# Tuning a minibinder against an ArsR-type protein

The target is an HTH arsR-type domain-containing protein from Candidatus Cloacimonas sp. 4484_209, possibly a single domain of it.

Target sequence: MCICVNERKMEEYLDIFKALSDNTRLRTICLLIKAKGELCLCEVADALGKNHYNVSRHFKVLKRAGLVKEHWEGRYVFYSLAEPQKLFQEHILKAVSTIRKKLLKDDYKRLKLRLTLREDGKCVVGMNSREWGKKLSLFINKDKD

Starting binder: SDDDWDDDELFYDFLKALFKIIIERIKKQNKKGGNSGENEEDYEALEALDKAMREFIKEREEE

A model of the two together, with the target as the first chain:
């Protein structure tokens, strides 16, 4: 009868929920699911419309919760979804993938636009780039015309 | 911070989906007429999820 979640196991569940109870962090996981691969920190920040330091702090929380993994290549840090180690983590990713896409529409549009700045599939455009600013400005003006 | 607890729609969409996934899995296993270790893990997740939701709601009420 006792389906016992010991105190340490309960803390692990609660850490994951706390990590996902933030709008930016949840949006970040959605972007990683959408990308189906690695995203660099700058790409995520640009897609979210948030500054680099804010997003970096959020990734530290997500990494500590075991939800993302980090890969350094040169001066760029890349993030991807961590492989689920438990059935619960599989349920988490499945649940996040069902969030209504209308809530994420602008994030997904900016991500798609941002990834066009890659060269040979590699991130070559860093943070606060003029290239991103020009690309985004042209995209916005095209919609208004 | 531009992150705001007032816009909780994403988190609630996530929670509702997670509850539905776990509950549907439990129902499916019960129709097969088996008690398995897989059901035990799903019940553990429901207990944790319920606790997390209660804590989340309590934090909002204290703001």
């Amino acid at each position: 009868m006792c389906i016992c979640v010991n105190e340490r196991k309960m803390e692990e569940y609660l850490d994951i929920f706390k990590a996902l109870s933030d709008n930016t962090r949840l949006r970040t996981i959605c972007l990683l699911i959408k990308a189906k691969g690695e995203l660099c920190l700058c790409e995520v920040a640009d897609a979210l419309g948030k500054n680099h330091y804010n997003v970096s702090r959020h990734f530290k929380v997500l990494k500590r919760a075991g939800l993302v993994k980090e890969h350094w290549e040169g001066r760029y840090v890349f993030y991807s979804l961590a492989e689920p180690q438990k059935l619960f983590q599989e349920h988490i990713l499945k649940a996040v993938s069902t969030i209504r896409k209308k809530l994420l529409k602008d994030d997904y549009k900016r991500l798609k636009l941002r990834l066009t700045l890659r060269e040979d599939g590699k991130c070559v455009v860093g943070m606060n780039s003029r290239e991103w600013g020009k690309k985004l400005s042209l995209f916005i003006n095209k919609d208004k015309d | 911070s531009d992150d705001d607890w007032d816009d909780d729609e994403l988190f609630y969409d996530f929670l509702k989906a997670l509850f539905k996934i776990i509950i549907e899995r439990i129902k499916k296993q019960n129709k097969k007429g088996g008690n398995s270790g897989e059901n035990e893990e799903d019940y553990e997740a429901l207990e944790a999820l319920d606790k997390a939701m209660r804590e989340f709601i309590k934090e909002r009420e204290e703001e």

Every structure and every effect on binding described here is predicted by computer, not measured.

## The first helix and the loop before it

What if binder Phe11, which rests on target Leu20, Ser21 and Leu26, is mutated to Leu, and binder Glu41, which grazes target Leu87, to Val?

Prediction: The predicted loss is large, and the candidate cannot be placed reliably on the target. Leucine may fill less of the hydrophobic patch than the aromatic ring, though either mutation could be responsible.

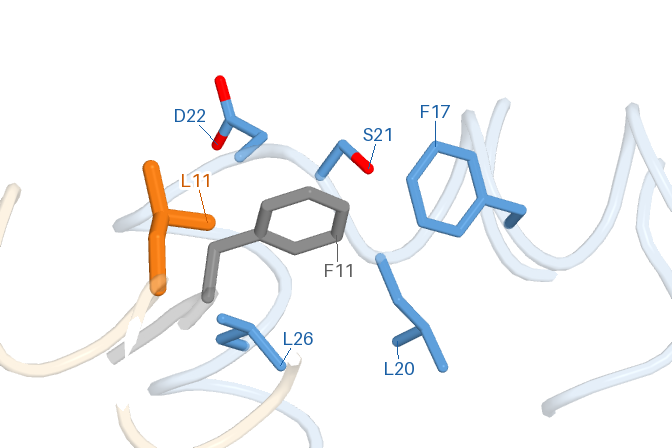
Phe11 to Leu near target Leu20, Ser21 and Leu26, with the old side chain gray, the new one orange and target residues blue. The close-ups each come from a single predicted structure, whose polar contacts are dashed; some don't hold up in repeat predictions, and the text doesn't count them.

What does Asp3 to Ala do, in a binder loop with no lasting target contact?

Prediction: Predicted affinity is essentially unchanged. Alanine also stays clear of the target, and a new hydrogen bond from binder Glu44 to target Tyr13 brings no evident benefit.

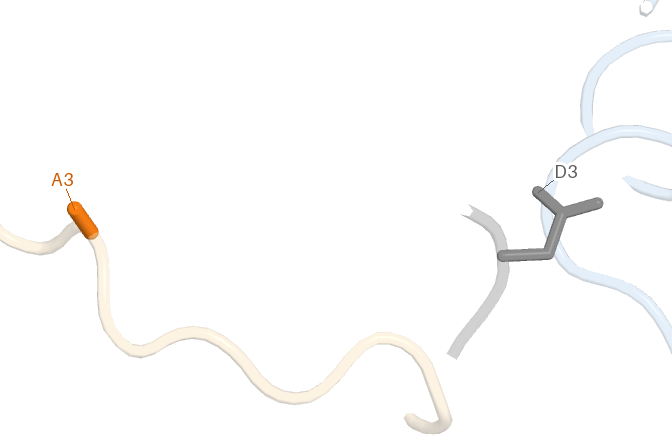
Asp3 to Ala, with no target residue close enough to draw.

How does the binder respond to Arg25 to Leu, where the arginine lies against target Leu87?

Prediction: The predicted effect is negative. Leucine meets target His91 instead, while binder Leu18 loses His91 and binder Phe11 loses target Leu20. A branched hydrophobic group here may disturb the helix's fit.

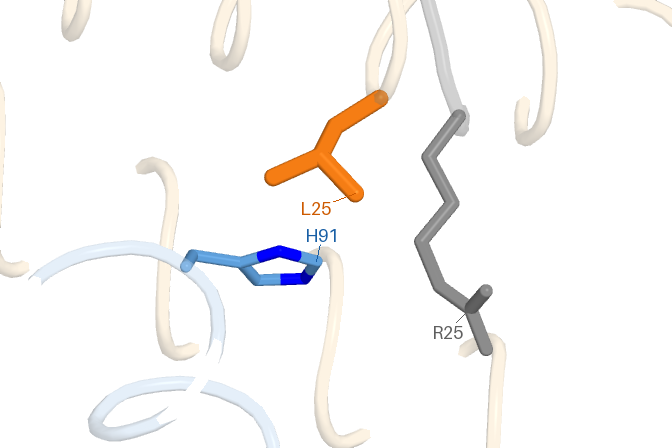
Arg25 to Leu beside target His91.

## Where both helices meet the target

What about Phe11 to Leu with Ala52 to Ser, changing the binder's contacts with the Leu20 patch and with target Phe17, respectively?

Prediction: This brings a large predicted loss, with no dependable binding arrangement. Besides removing the ring, it puts a polar hydroxyl where alanine met an aromatic surface; both could be costly.

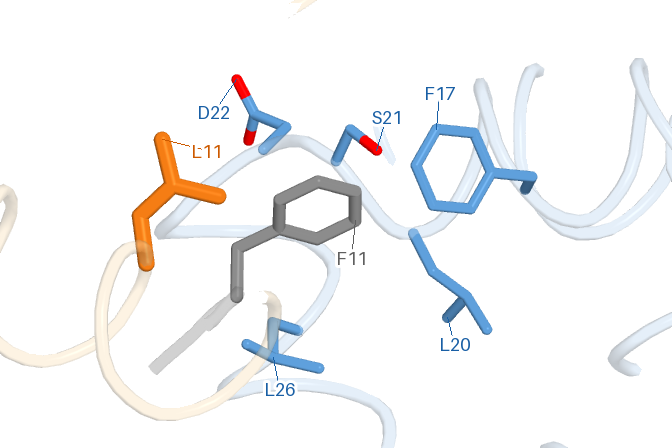
Phe11 to Leu among target Phe17, Leu20, Ser21 and Leu26.

And Phe11 to Val with Ala52 to Ser, at those same two contacts?

Prediction: Predicted affinity is again much lower, and the binder's position is uncertain. Valine is hydrophobic but reaches even less far than leucine. Its effect cannot be separated from the serine's.

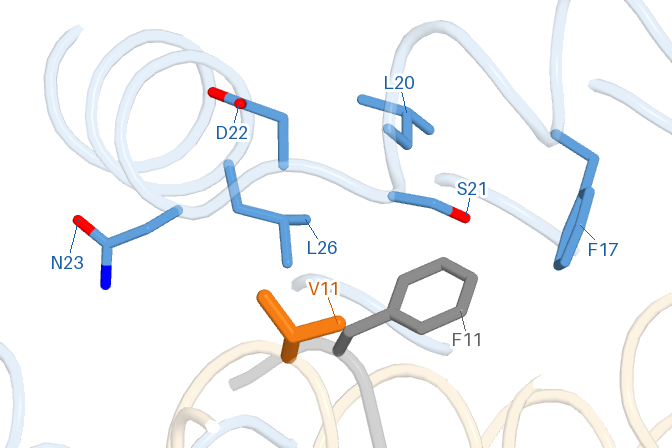
Phe11 to Val near target Leu20, Ser21 and Leu26.

What follows from Glu9 to Ser and Ile21 to Asp? The binder's glutamate touches target Leu103, and its isoleucine covers target His91, Lys94 and Ala95.

Prediction: The result is a predicted loss. Ser9 keeps Leu103, and Asp21 forms a hydrogen bond to His91 and a salt bridge with Lys94, but leaves Ala95. Binder Phe56 also loses target Ser21. The polar bonds may not repay the lost hydrophobic cover, although Ser9 could contribute.

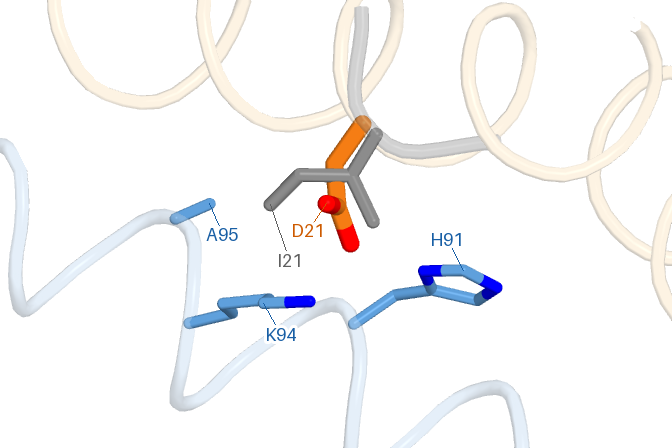
Ile21 to Asp beside target His91, Lys94 and Ala95.

What comes of Asp3 to Glu and Glu40 to Asp, at two binder positions without stable target contacts?

Prediction: The predicted effect is neutral. Both keep their charge and stay off the target, which probably explains it. Binder Glu44 loses target Val5 at no apparent cost.

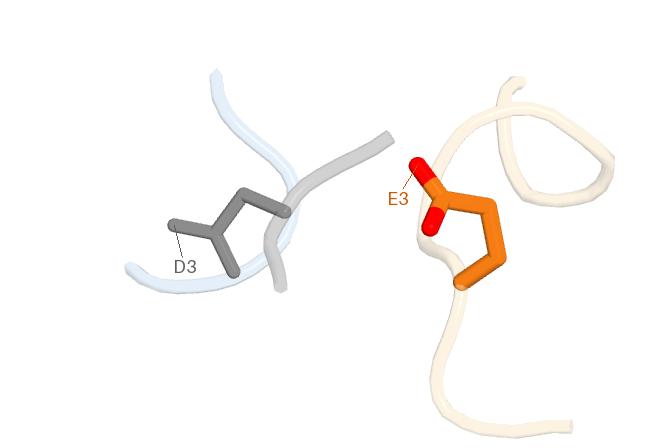
Asp3 to Glu, with no target residue within drawing range.

What happens with Leu15 to Asn and Asp42 to Ala? Binder Leu15 brushes target Phe17, and binder Asp42 hydrogen-bonds to target His91.

Prediction: Predicted affinity is lower. Neither new residue holds a target contact, and binder Glu44 loses its salt bridge with target Lys9. A new hydrogen bond from binder Glu41 to target Tyr13 apparently cannot offset these losses.

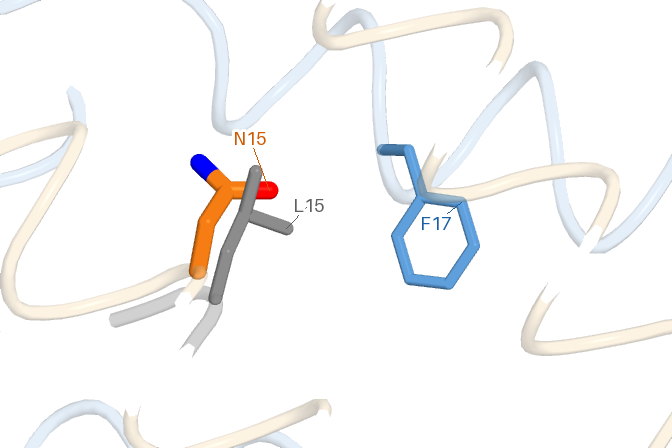
Leu15 to Asn near target Phe17.

How does Phe11 to Ser fare with Lys51 to Leu? The binder's ring sits on the Leu20 patch, and its lysine lies along target Met10 and Leu14.

Prediction: The predicted effect is strongly negative, with no trustworthy placement. All four candidates lacking Phe11 share this outcome, which suggests the ring is an anchor, though it is never mutated alone.

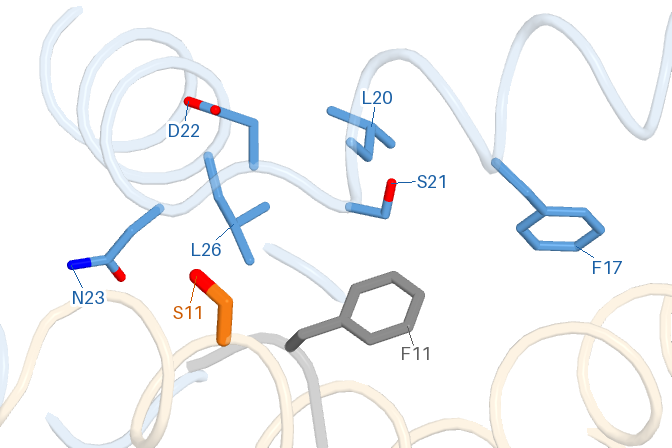
Phe11 to Ser, overlaid on the earlier pose, near target Leu20, Ser21 and Leu26.

What of Glu9 to Met and Glu44 to Arg? Binder Glu9 touches target Leu103, while binder Glu44 contacts target Val5 and forms a salt bridge with Lys9.

Prediction: There is a predicted loss. Met9 retains Leu103, but Arg44 only skims target Asn6 and Tyr13. Putting a positive charge near target Lys9 is a plausible cause, though the methionine may share responsibility. The starting binder remains the best design so far.

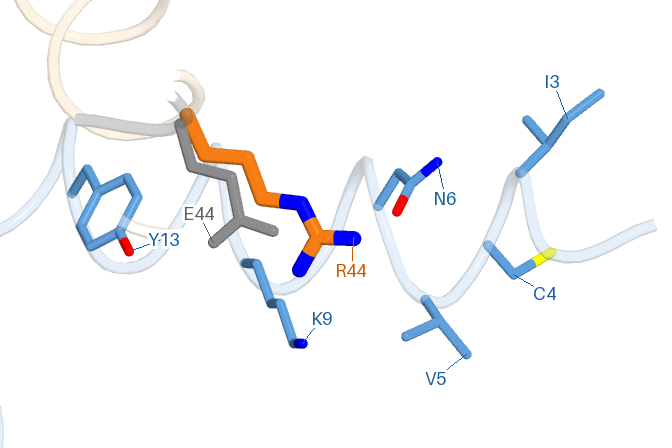
Glu44 to Arg near target Val5, Asn6, Lys9 and Tyr13.

## Along the target's stretch from Leu87 to Leu104

What do Asp13 to Glu and Met53 to Ala do together? Binder Asp13 touches target Ile99 and holds Arg100 by a salt bridge and a hydrogen bond to its backbone; binder Met53 has no regular target contact.

Prediction: They give a predicted gain, and both are carried forward. Glu13 preserves the aspartate's interactions, and Ala53 lightly touches target Phe17. The contacts explain little, but glutamate's longer reach and greater helix preference could help, as could less bulk at 53.

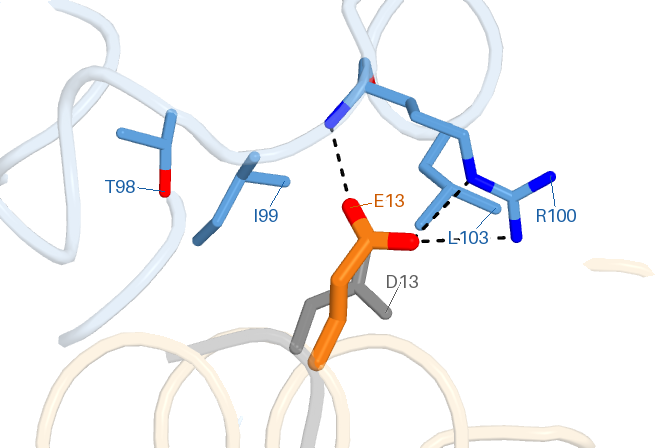
Asp13 to Glu beside target Ile99 and Arg100.

What about Leu18 to Ile, where the binder's leucine nestles among target Phe88, His91, Ile92 and Ala95?

Prediction: Predicted affinity is lower than for the best design so far. Isoleucine keeps three partners but misses Phe88, and binder Glu13 loses target Ile99. The two side chains are equal in size, so branching nearer the backbone probably suits this pocket less well.

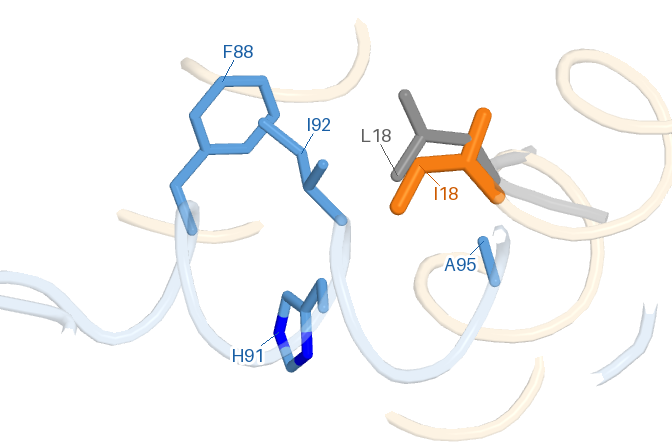
Leu18 to Ile among target Phe88, His91, Ile92 and Ala95.

What if Leu10 to Phe accompanies Phe14 to Met? Binder Leu10 contacts target Leu26, Arg27, Ile99, Leu103 and Leu104; binder Phe14 contacts target Leu20, Leu26, Ile92, Ala95, Val96 and Ile99.

Prediction: A large predicted loss follows, and no reliable complex emerges. A ring may crowd position 10, or flexible methionine may underfill the pocket at 14. Hydrophobicity alone seems insufficient.

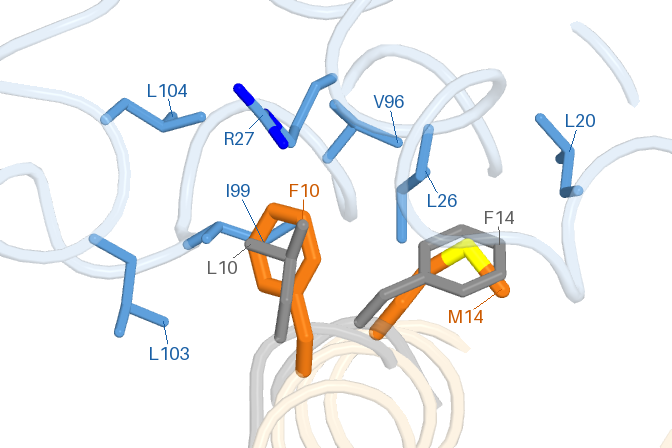
Leu10 to Phe and Phe14 to Met near target Leu20, Leu26, Val96 and Ile99.

What is the effect of Arg25 to Ser, at the binder's contact with target Leu87?

Prediction: The predicted effect is positive, and this becomes the best design so far. Serine only grazes target Leu87 and His91, so added contact is not the explanation. Given the predicted loss with leucine, this spot seems to prefer something small and polar.

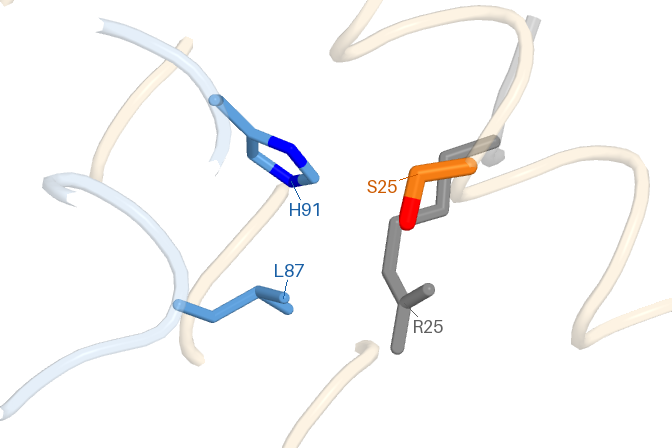
Arg25 to Ser near target Leu87 and His91.

## Around target Tyr13 and Leu26

How do Ala48 to Val and Phe56 to Thr play out? Binder Ala48 meets target Met10 and Tyr13, and binder Phe56 meets target Ser21.

Prediction: Predicted affinity holds about level, and neither mutation is kept. Val48 adds target Leu14, while Thr56 makes only faint contact with target Phe17 and Ser21. The two effects may cancel, or both may be small.

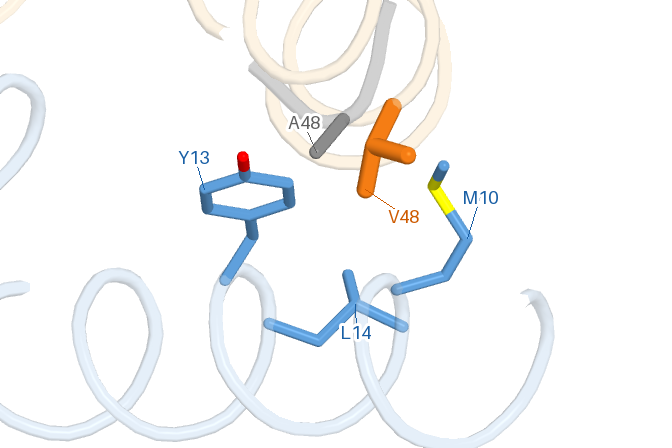
Ala48 to Val beside target Met10, Tyr13 and Leu14.

What results from Phe19 to Glu and Ala45 to Asp? Binder Phe19 has no persistent target contact, and binder Ala45 rests against target Tyr13 and Phe88.

Prediction: Predicted affinity is higher, and both mutations join the best design so far. Asp45 keeps Phe88 and adds a salt bridge with target Lys9 and a hydrogen bond to Tyr13, while Glu19 stays off the target. Binder Phe14 and Leu18 gain target Phe17 as binder Phe11 loses it and Leu26, and binder Ser25 hydrogen-bonds to target His91. The aspartate's pairing is a likely reason, but it is never tested alone.

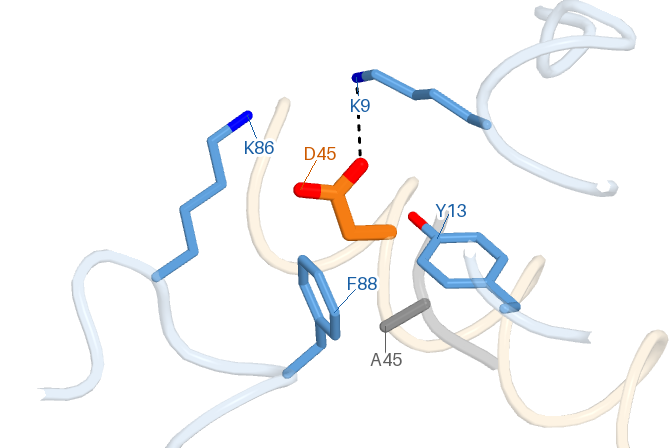
Ala45 to Asp among target Lys9, Tyr13, Lys86 and Phe88.

What does Leu10 to Met do, where the binder's leucine touches target Leu26, Arg27, Leu103 and Leu104?

Prediction: The predicted effect is negligible, so leucine stays. Methionine keeps Leu26 and Arg27 and trades the other two leucines for target Ile99, apparently an even exchange.

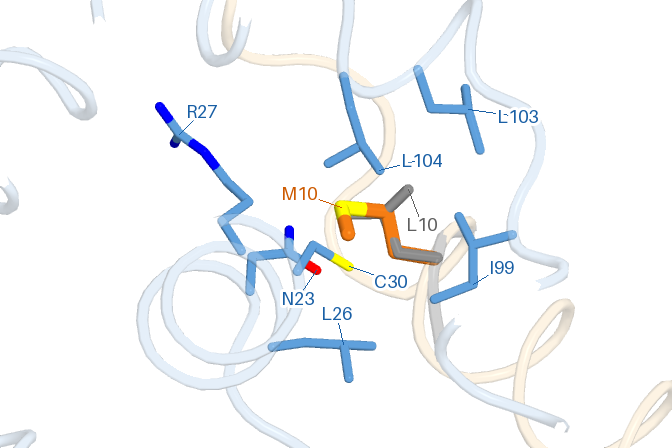
Leu10 to Met near target Leu26, Arg27, Ile99 and Leu103.

And Asp3 to Gln, in the binder loop that stands clear of the target?

Prediction: There is no appreciable predicted change, although binder Leu10 loses target Leu26. Glutamine finds no partner, like alanine and glutamate before it, suggesting this position matters little.

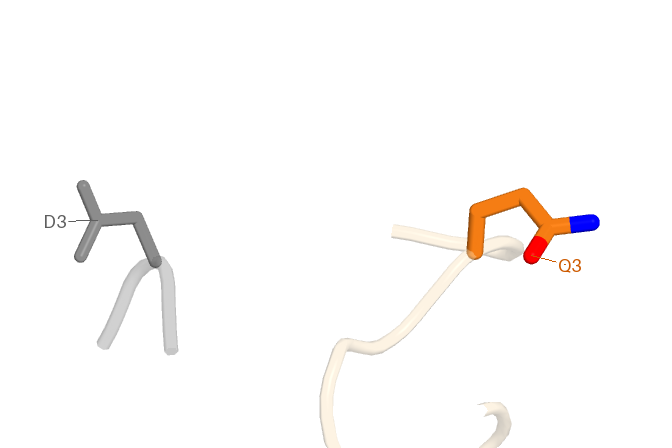
Asp3 to Gln, with no target residue near enough to show.

## What this target wants

The best design overall carries Asp13 to Glu, Phe19 to Glu, Arg25 to Ser, Ala45 to Asp and Met53 to Ala. Its predicted affinity is much higher than the starting binder's, and its interface is modelled with confidence.

Final binder: SDDDWDDDELFYEFLKALEKIIIESIKKQNKKGGNSGENEEDYEDLEALDKAAREFIKEREEE

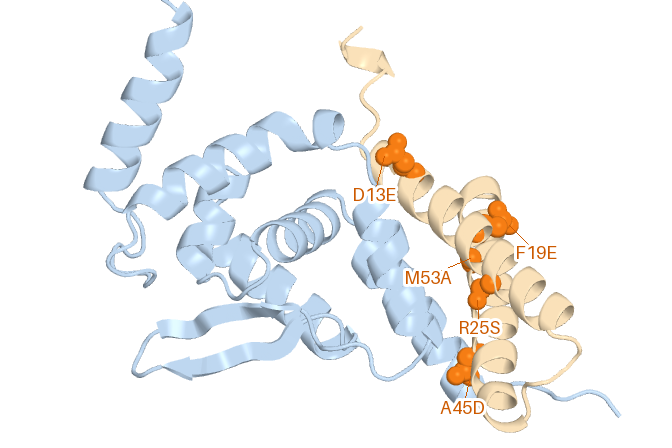
The final complex, with the target pale blue, the binder pale orange and the mutated side chains as orange spheres.

The predictions favor a closely fitted hydrophobic face on the binder's first helix: leucine or methionine at 10, aromatic rings at 11 and 14, leucine at 18 and isoleucine at 21. These cover target Phe17, Leu20, Leu26, His91, Ile92 and Ala95. From the second helix, binder Leu49, Ala52, Ala53 and Phe56 also gather around target Phe17.

Around that core, the predictions favor acidic binder residues facing basic target ones, with Glu13 at target Arg100 and Asp45 at target Lys9, plus a small polar residue at 25 near target His91.

They argue against isoleucine at binder position 18 and leucine at 25. On the weaker evidence of paired mutations, they also disfavor losing either core ring, placing a charge at 21, or putting arginine at 44, near target Lys9.